Engineer: Which surface of the target does this binder cover?

Analyst: An exposed strand edge and the neighbouring helical face of a DUF3168 domain-containing protein. The minibinder pairs its first strand with that edge and rests its helix alongside. All structures and binding effects here are computed, not measured.

Engineer: Here is the target: MWYSALDYLKKQLETALEVKTFIGIKRPPNTKDYPFIALTPVEFYETEDKKIMKVSMPFGIVSKSNDPAEGTHELLNFLSKIEKILDNNQRFEHFQIEEEKFSIHDLNIREPYYSMEFIFLISAPKLPPALEE

And the starting binder: MSEKKEIKIKLYIYPIEDYIYVLIRFNGKEILRRYPINGDIKKAFKKAQDEAFEIVIKLLEEWKKKNQ

Co-folded model of the target and the binder:
């Protein structure tokens, strides 16, 4: 169930950005795997009407710039492309990407490698209580 | 001068209740900002993100000047 949501987004990201997208990795990939995106479930919980999967999405690029501000600008442009793809795939199958519950974490620069983490939520509907019986 | 050019900026952009919070830590500095949502969380997050990234770029430019 949840794996198919990640697999769908992996395919959308790989098709649009031509960047290797990993599912379920717990560590950053080796530098030879840059540029990369990863989709890793980190938390599962429920609300009154939804099941929620919290997804960690670390991503990284290679920049040939000697200026960390320029390389960071390249990374932020890449993030903008990722965000557009997520916006264009906000609903698919019975899943939804939540608009209001995402966050951005940590800039890491180890030249020529730049990375950040984007965190977002995927939701699926719960069965009504009458159906659970 | 460091042999390794490793730069780490602690950055958090996250919503809590009626605000988007931005926390930035770099080189002993800590910046905390908050941005009201005003009923449009997507717009508020975009504004917070744009302004946070502007601060990050400025911090990197200042770091570069000190290390030249």
């Amino acid at each position: 169930m949840w794996y198919s949501a990640l697999d769908y987004l992996k395919k959308q990201l790989e098709t649009a950005l031509e960047v290797k997208t990993f599912i379920g990795i717990k560590r950053p990939p080796n530098t030879k795997d840059y540029p990369f995106i990863a989709l890793t479930p980190v938390e599962f919980y429920e609300t009154e009407d939804k099941k929620i999967m919290k997804v960690s999405m670390p991503f990284g690029i290679v920049s040939k710039s000697n200026d960390p501000a320029e390389g960071t600008h390249e990374l932020l442009n890449f993030l903008s492309k990722i965000e557009k793809i997520l916006d264009n795939n906000q609903r698919f199958e019975h899943f939804q990407i939540e608009e209001e519950k995402f966050s951005i974490h940590d800039l890491n620069i180890r030249e020529p490698y730049y990375s950040m983490e984007f965190i977002f939520l995927i939701s699926a509907p719960k069965l009504p209580p009458a159906l659970e019986e | 001068m460091s042999e390794k050019k490793e730069i780490k900026i602690k950055l958090y952009i996250y919503p809590i209740e009626d605000y988007i919070y931005v926390l930035i830590r770099f080189n002993g500095k800590e910046i905390l900002r908050r941005y009201p949502i005003n009923g449009d969380i997507k717009k508020a997050f975009k504004k917070a993100q744009d302004e946070a990234f502007e601060i990050v770029i400025k911090l990197l430019e200042e770091w570069k000047k000190k290390n030249q």

Each trial is compared with the template, the best design so far. How is binding affected by p.Leu11Phe?

Analyst: Negatively, by prediction. The binder's Leu11 hydrogen-bonds through its backbone to target Asp106. Phenylalanine adds contacts along target Ile104 to Leu107 and with Met116, but binder Phe53 loses Met116, so the rings may compete for space.

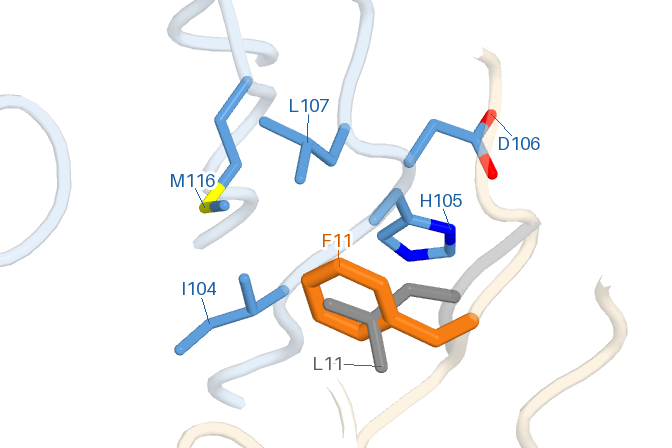
The p.Leu11Phe swap near target Ile104 to Leu107 and Met116, with the old side chain gray, the new orange and target residues blue. In every panel, a dashed line is a polar contact in that particular model; the discussion ignores those that don't recur across predictions.

Engineer: Does p.Phe45Val make this a better binder?

Analyst: No, a worse one, as modelled. From the binder's helix, Phe45 covers target Phe102, Ser103 and Ile104. Valine reaches only Phe102, probably leaving this patch underfilled.

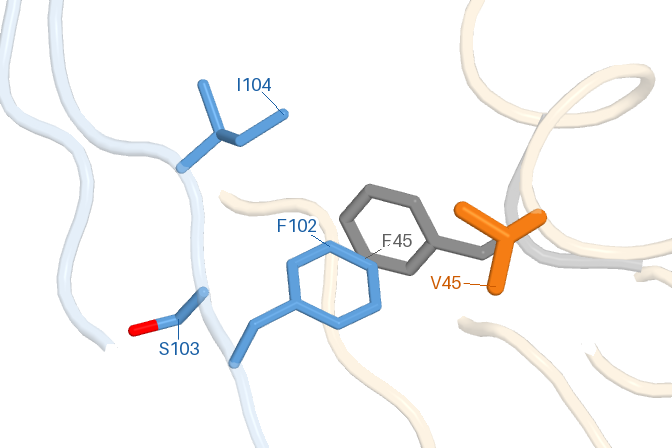
The p.Phe45Val swap beside target Phe102, Ser103 and Ile104.

Engineer: Is the p.Ile41His variant predicted to bind more strongly?

Analyst: Yes, it appears to, and it becomes the template. Isoleucine in this helix position only rests against target Glu100. Histidine also hydrogen-bonds to that residue's backbone, plausibly suiting a polar loop better.

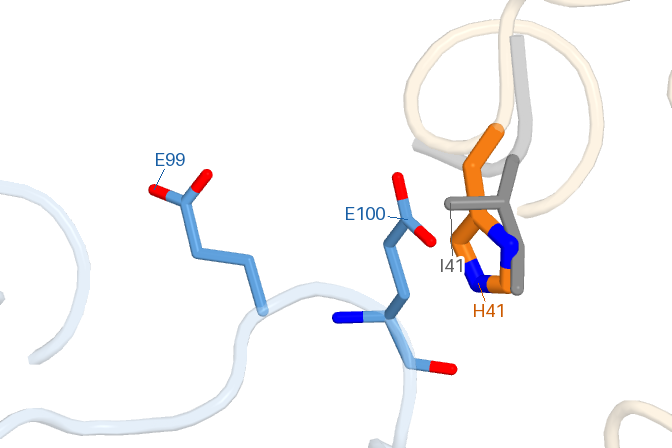
The p.Ile41His swap beside target Glu99 and Glu100.

Engineer: In which direction does p.Glu6Lys + p.Tyr14Glu push binding?

Analyst: Upward, in the prediction, and both swaps join the template. On the binder's strand, Lys6 lies against target Arg110, which glutamate only grazed. Glu14 hydrogen-bonds to target His105, where tyrosine merely brushed Ser103. That bond may help, but neither swap is tested alone.

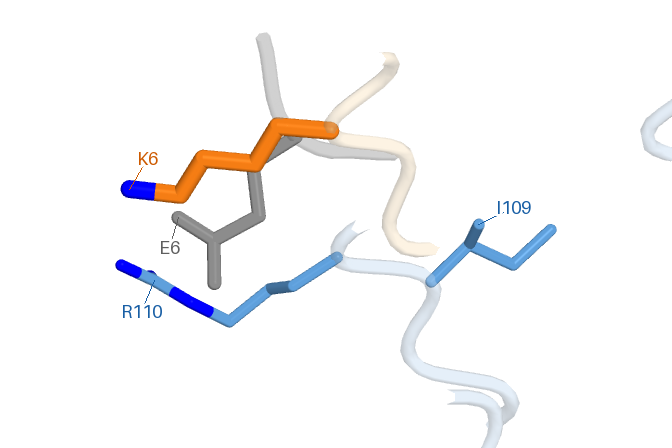
The p.Glu6Lys swap near target Ile109 and Arg110.

Engineer: Tell me if p.Gln49His + p.Ile57Pro compromises binding.

Analyst: Yes, predicted binding is severely compromised, and no reliable bound arrangement emerges. In the template's helix, Gln49 hydrogen-bonds to target Glu83, and Ile57 meets target Ala69 and Thr72. Proline probably disrupts the helix, though histidine may share the blame.

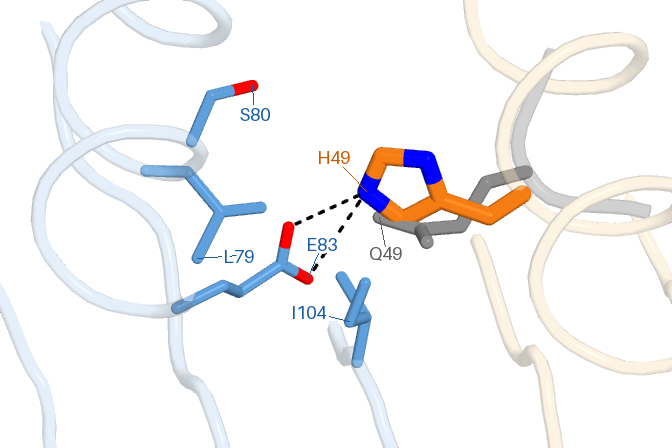
The p.Gln49His swap among target Leu79, Ser80, Glu83 and Ile104.

Engineer: How is binding affected by p.Pro15His + p.Leu60Glu?

Analyst: Very negatively, in the model. Binder His15 adds hydrogen bonds to the backbone of target Lys101 and Phe102. In the binder's helix, Glu60 hydrogen-bonds to target Thr72 but gives up leucine's contacts with Pro68 and Ile109. Putting charge in that greasy patch may outweigh the new bonds.

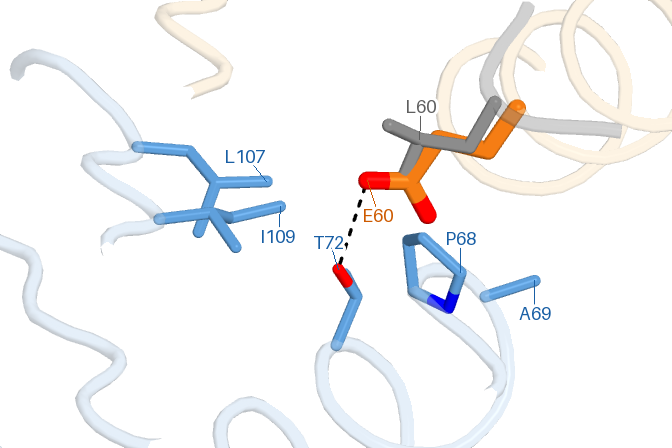
The p.Leu60Glu swap among target Pro68, Ala69, Thr72, Leu107 and Ile109.

Engineer: Does p.Ile9Pro + p.His41Tyr make a better binder?

Analyst: No, a worse one is predicted. Binder Tyr41 extends from target Glu100 to Lys101 and Phe102. However, proline has no amide hydrogen, and binder position 9 loses its backbone bond to target Leu107. Broken strand pairing is the likelier cause.

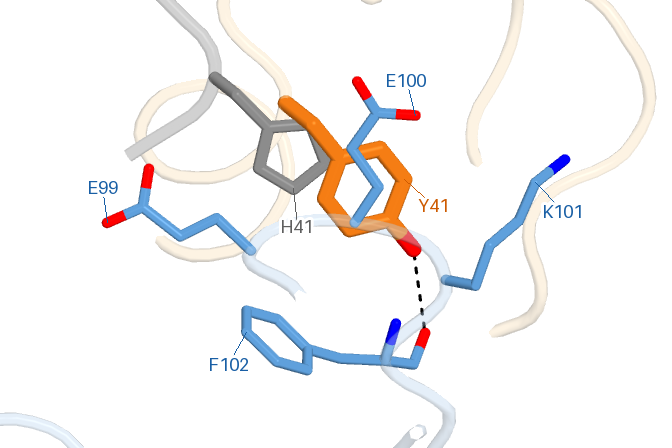
The p.His41Tyr swap beside target Glu99 to Phe102.

Engineer: Is the p.Leu11Phe + p.Tyr12Thr variant expected to bind more strongly?

Analyst: Yes, it appears to, and both swaps enter the template. Binder Phe11 again touches target Ile104 to Leu107 and Met116, this time without costing binder Phe53 its Met116 contact. Thr12 meets target His105 as tyrosine did, while binder Glu14 loses its bond there. Strand-friendly threonine may help accommodate the ring, but the template has also changed since phenylalanine was tried alone.

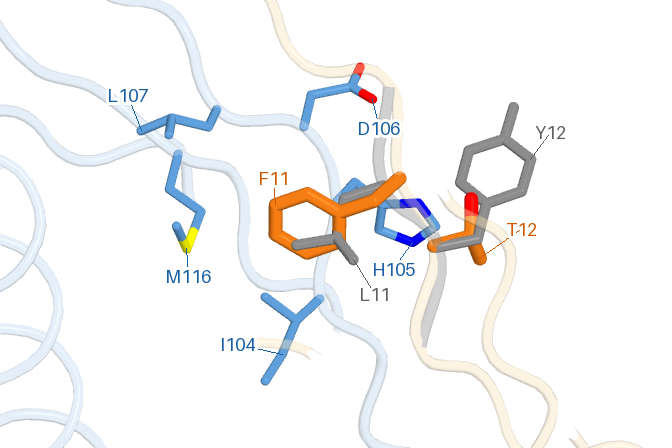
The p.Leu11Phe + p.Tyr12Thr swaps along target Ile104 to Leu107 and Met116.

Engineer: Which way does p.Lys8Glu push binding?

Analyst: Downward, as computed. The binder's Lys8 lies against target Asn108, whereas glutamate finds no steady partner. Backbone bonds to target Leu107, Ile109 and Glu111 also vanish, suggesting that this end of the strand loosens.

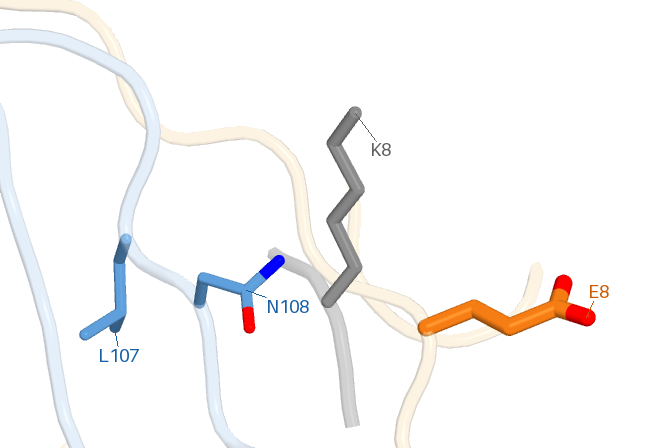
The p.Lys8Glu swap near target Leu107 and Asn108.

Engineer: Tell me if p.His41Lys compromises binding.

Analyst: Yes, heavily, according to the prediction. Both side chains touch target Glu100, and histidine's earlier hydrogen bond is already absent in this template. Lysine forms no salt bridge despite the nearby acids, and the contacts don't explain the drop.

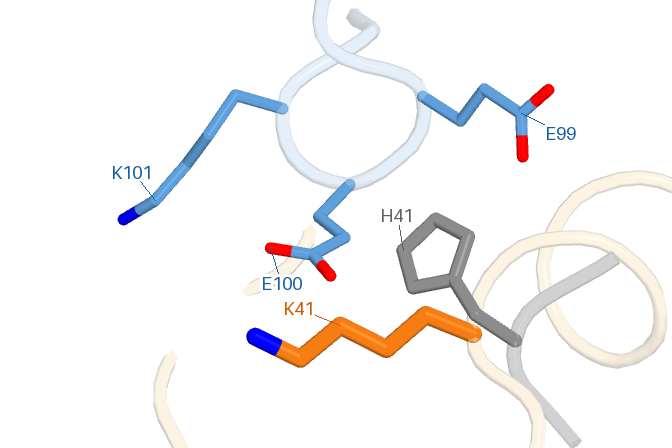
The p.His41Lys swap near target Glu99, Glu100 and Lys101.

Engineer: How is binding affected by p.Ile13Met?

Analyst: Negatively, the model says. Methionine keeps isoleucine's backbone bond and packing with target Ile104, but binder Phe11 and Thr12 lose contacts. Isoleucine's branched shape may hold the strand more firmly.

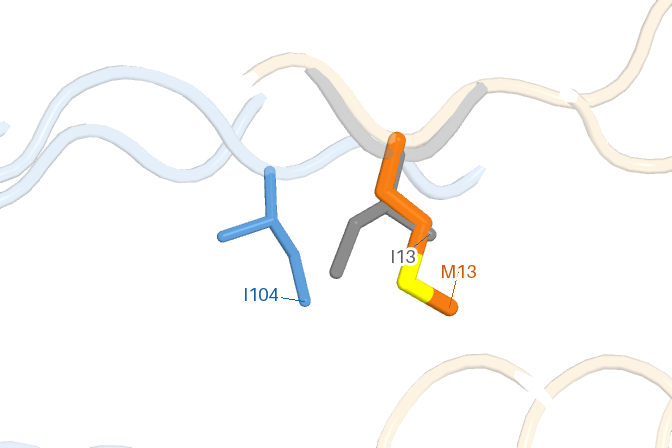
The p.Ile13Met swap against target Ile104.

Engineer: Does p.Lys10Ile + p.Phe53Leu improve the binder?

Analyst: No, it is predicted to be worse. Binder position 10 loses its salt bridge to target Asp106. In the binder's helix, Leu53 keeps target Leu76 but trades Leu79, Ile104 and Met116 for Thr72 and His73, apparently vacating a hydrophobic pocket. Either loss could contribute.

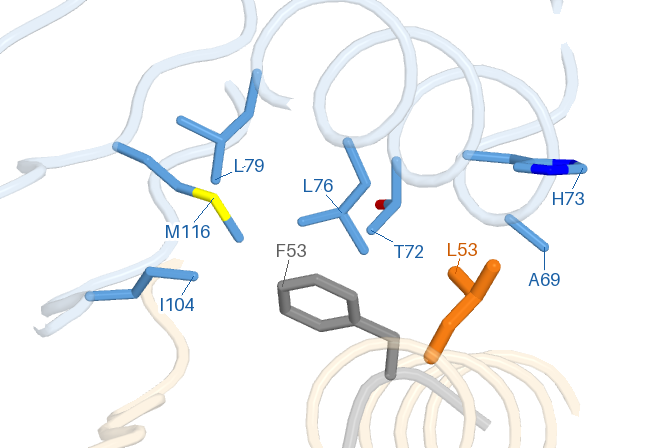
The p.Phe53Leu swap among target Thr72, His73, Leu76, Leu79, Ile104 and Met116.

Engineer: Is the p.Lys64Arg variant predicted to bind more strongly?

Analyst: No, it appears comparable, so the template stays. Near the end of the binder's helix, either positive side chain forms a salt bridge with target Asp67.

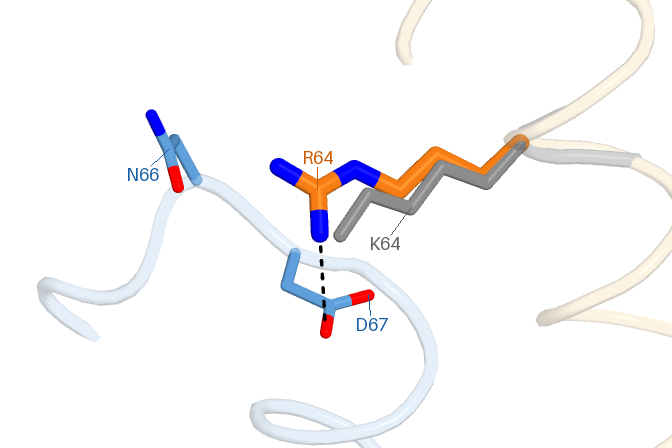
The p.Lys64Arg swap beside target Asn66 and Asp67.

Engineer: In which direction does p.Lys6Val + p.Lys10Gly push binding?

Analyst: Nowhere much; predicted binding stays put, as does the template. Binder Val6 touches target Arg110 without lysine's like charge, while Gly10 forfeits the salt bridge to target Asp106. The effects may cancel, or both may be small.

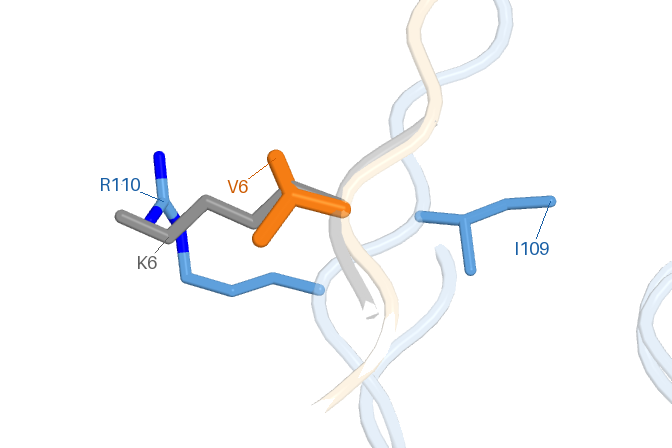
The p.Lys6Val swap near target Ile109 and Arg110.

Engineer: Tell me if p.Ile13Gln compromises binding.

Analyst: Yes, the computed loss is large. Glutamine retains the contacts with target Ile104, but binder Phe53 loses that residue, and binder Phe11 loses target His105 and Leu107. Unbranched like methionine, and polar too, it probably unsettles this hydrophobic cluster further.

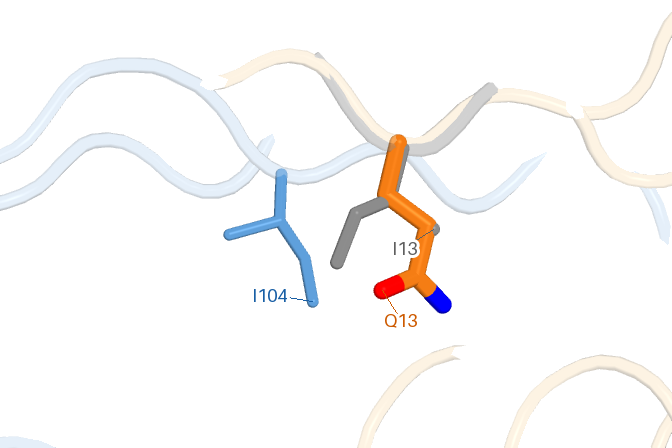
The p.Ile13Gln swap against target Ile104.

Engineer: How is binding affected by p.Lys8Gln + p.Phe45Lys?

Analyst: Very negatively, by prediction. Binder Gln8 loses target Asn108, and nearby backbone bonds disappear, much as with glutamate. Binder Lys45 gains a salt bridge to target Glu83 but leaves Ile104. The new charge pair seems unable to offset these losses.

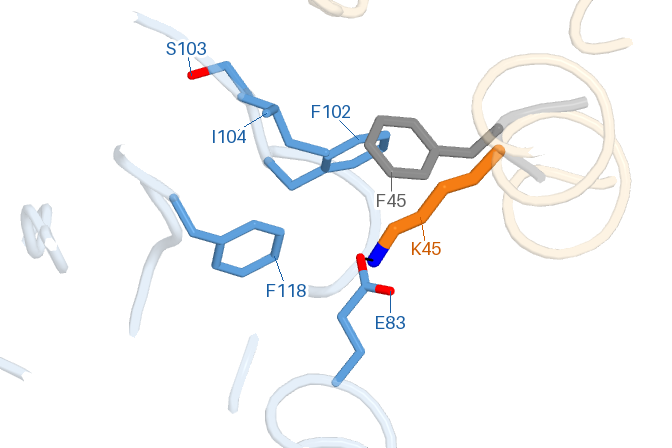
The p.Phe45Lys swap among target Glu83, Phe102, Ser103, Ile104 and Phe118.

Engineer: Does p.Lys42Arg + p.Phe45Tyr make a better binder?

Analyst: No, a worse one, as modelled. In the binder's helix, Arg42 keeps the salt bridge to target Glu99 and adds one to Asp87. Tyr45 hydrogen-bonds to target Glu83 but loses Ile104, and binder Phe11 sheds contacts. Every replacement for Phe45 loses Ile104, hinting that this contact matters.

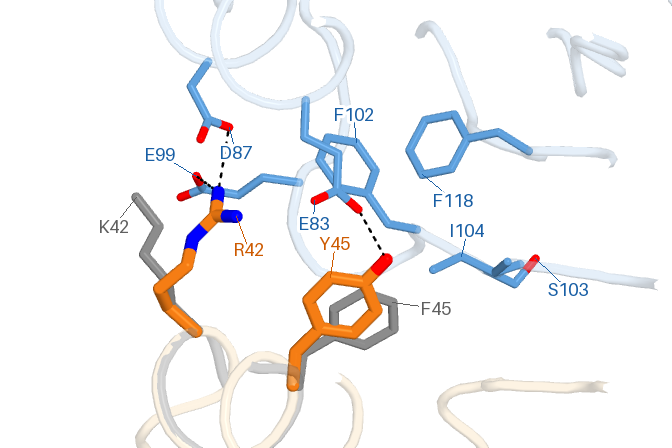
The p.Lys42Arg + p.Phe45Tyr swaps near target Glu83, Asp87, Glu99, Phe102 and Ile104.

Engineer: Which design is best overall?

Analyst: The one carrying p.Glu6Lys + p.Leu11Phe + p.Tyr12Thr + p.Tyr14Glu + p.Ile41His, predicted to bind far better than the start: MSEKKKIKIKFTIEPIEDYIYVLIRFNGKEILRRYPINGDHKKAFKKAQDEAFEIVIKLLEEWKKKNQ

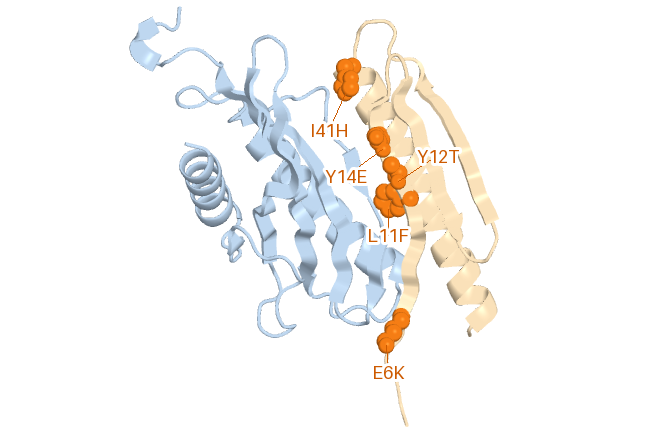
The final complex, with the target pale blue, the binder pale orange and changed side chains as orange spheres.

Engineer: What does this target want from a binder?

Analyst: The predictions favor unbroken backbone pairing from binder Ile7, Ile9, Phe11 and Ile13 to the target's strand between Ile104 and Ile109. On that binder strand, they prefer lysine at 8, branched, hydrophobic isoleucine at 13, and phenylalanine at 11 when accompanied by threonine at 12.

In the binder's helix, they favor phenylalanine at 45 and 53, around target Ile104, and histidine at 41. Nonpolar Ile57 and Leu60 cover the target's helix near Ala69 and Thr72, though both were changed only alongside other swaps. Either lysine or arginine at 64 suits target Asp67.

They argue against proline within the paired strand or helix, lysine at 41, and trading hydrophobic packing for extra hydrogen bonds or salt bridges.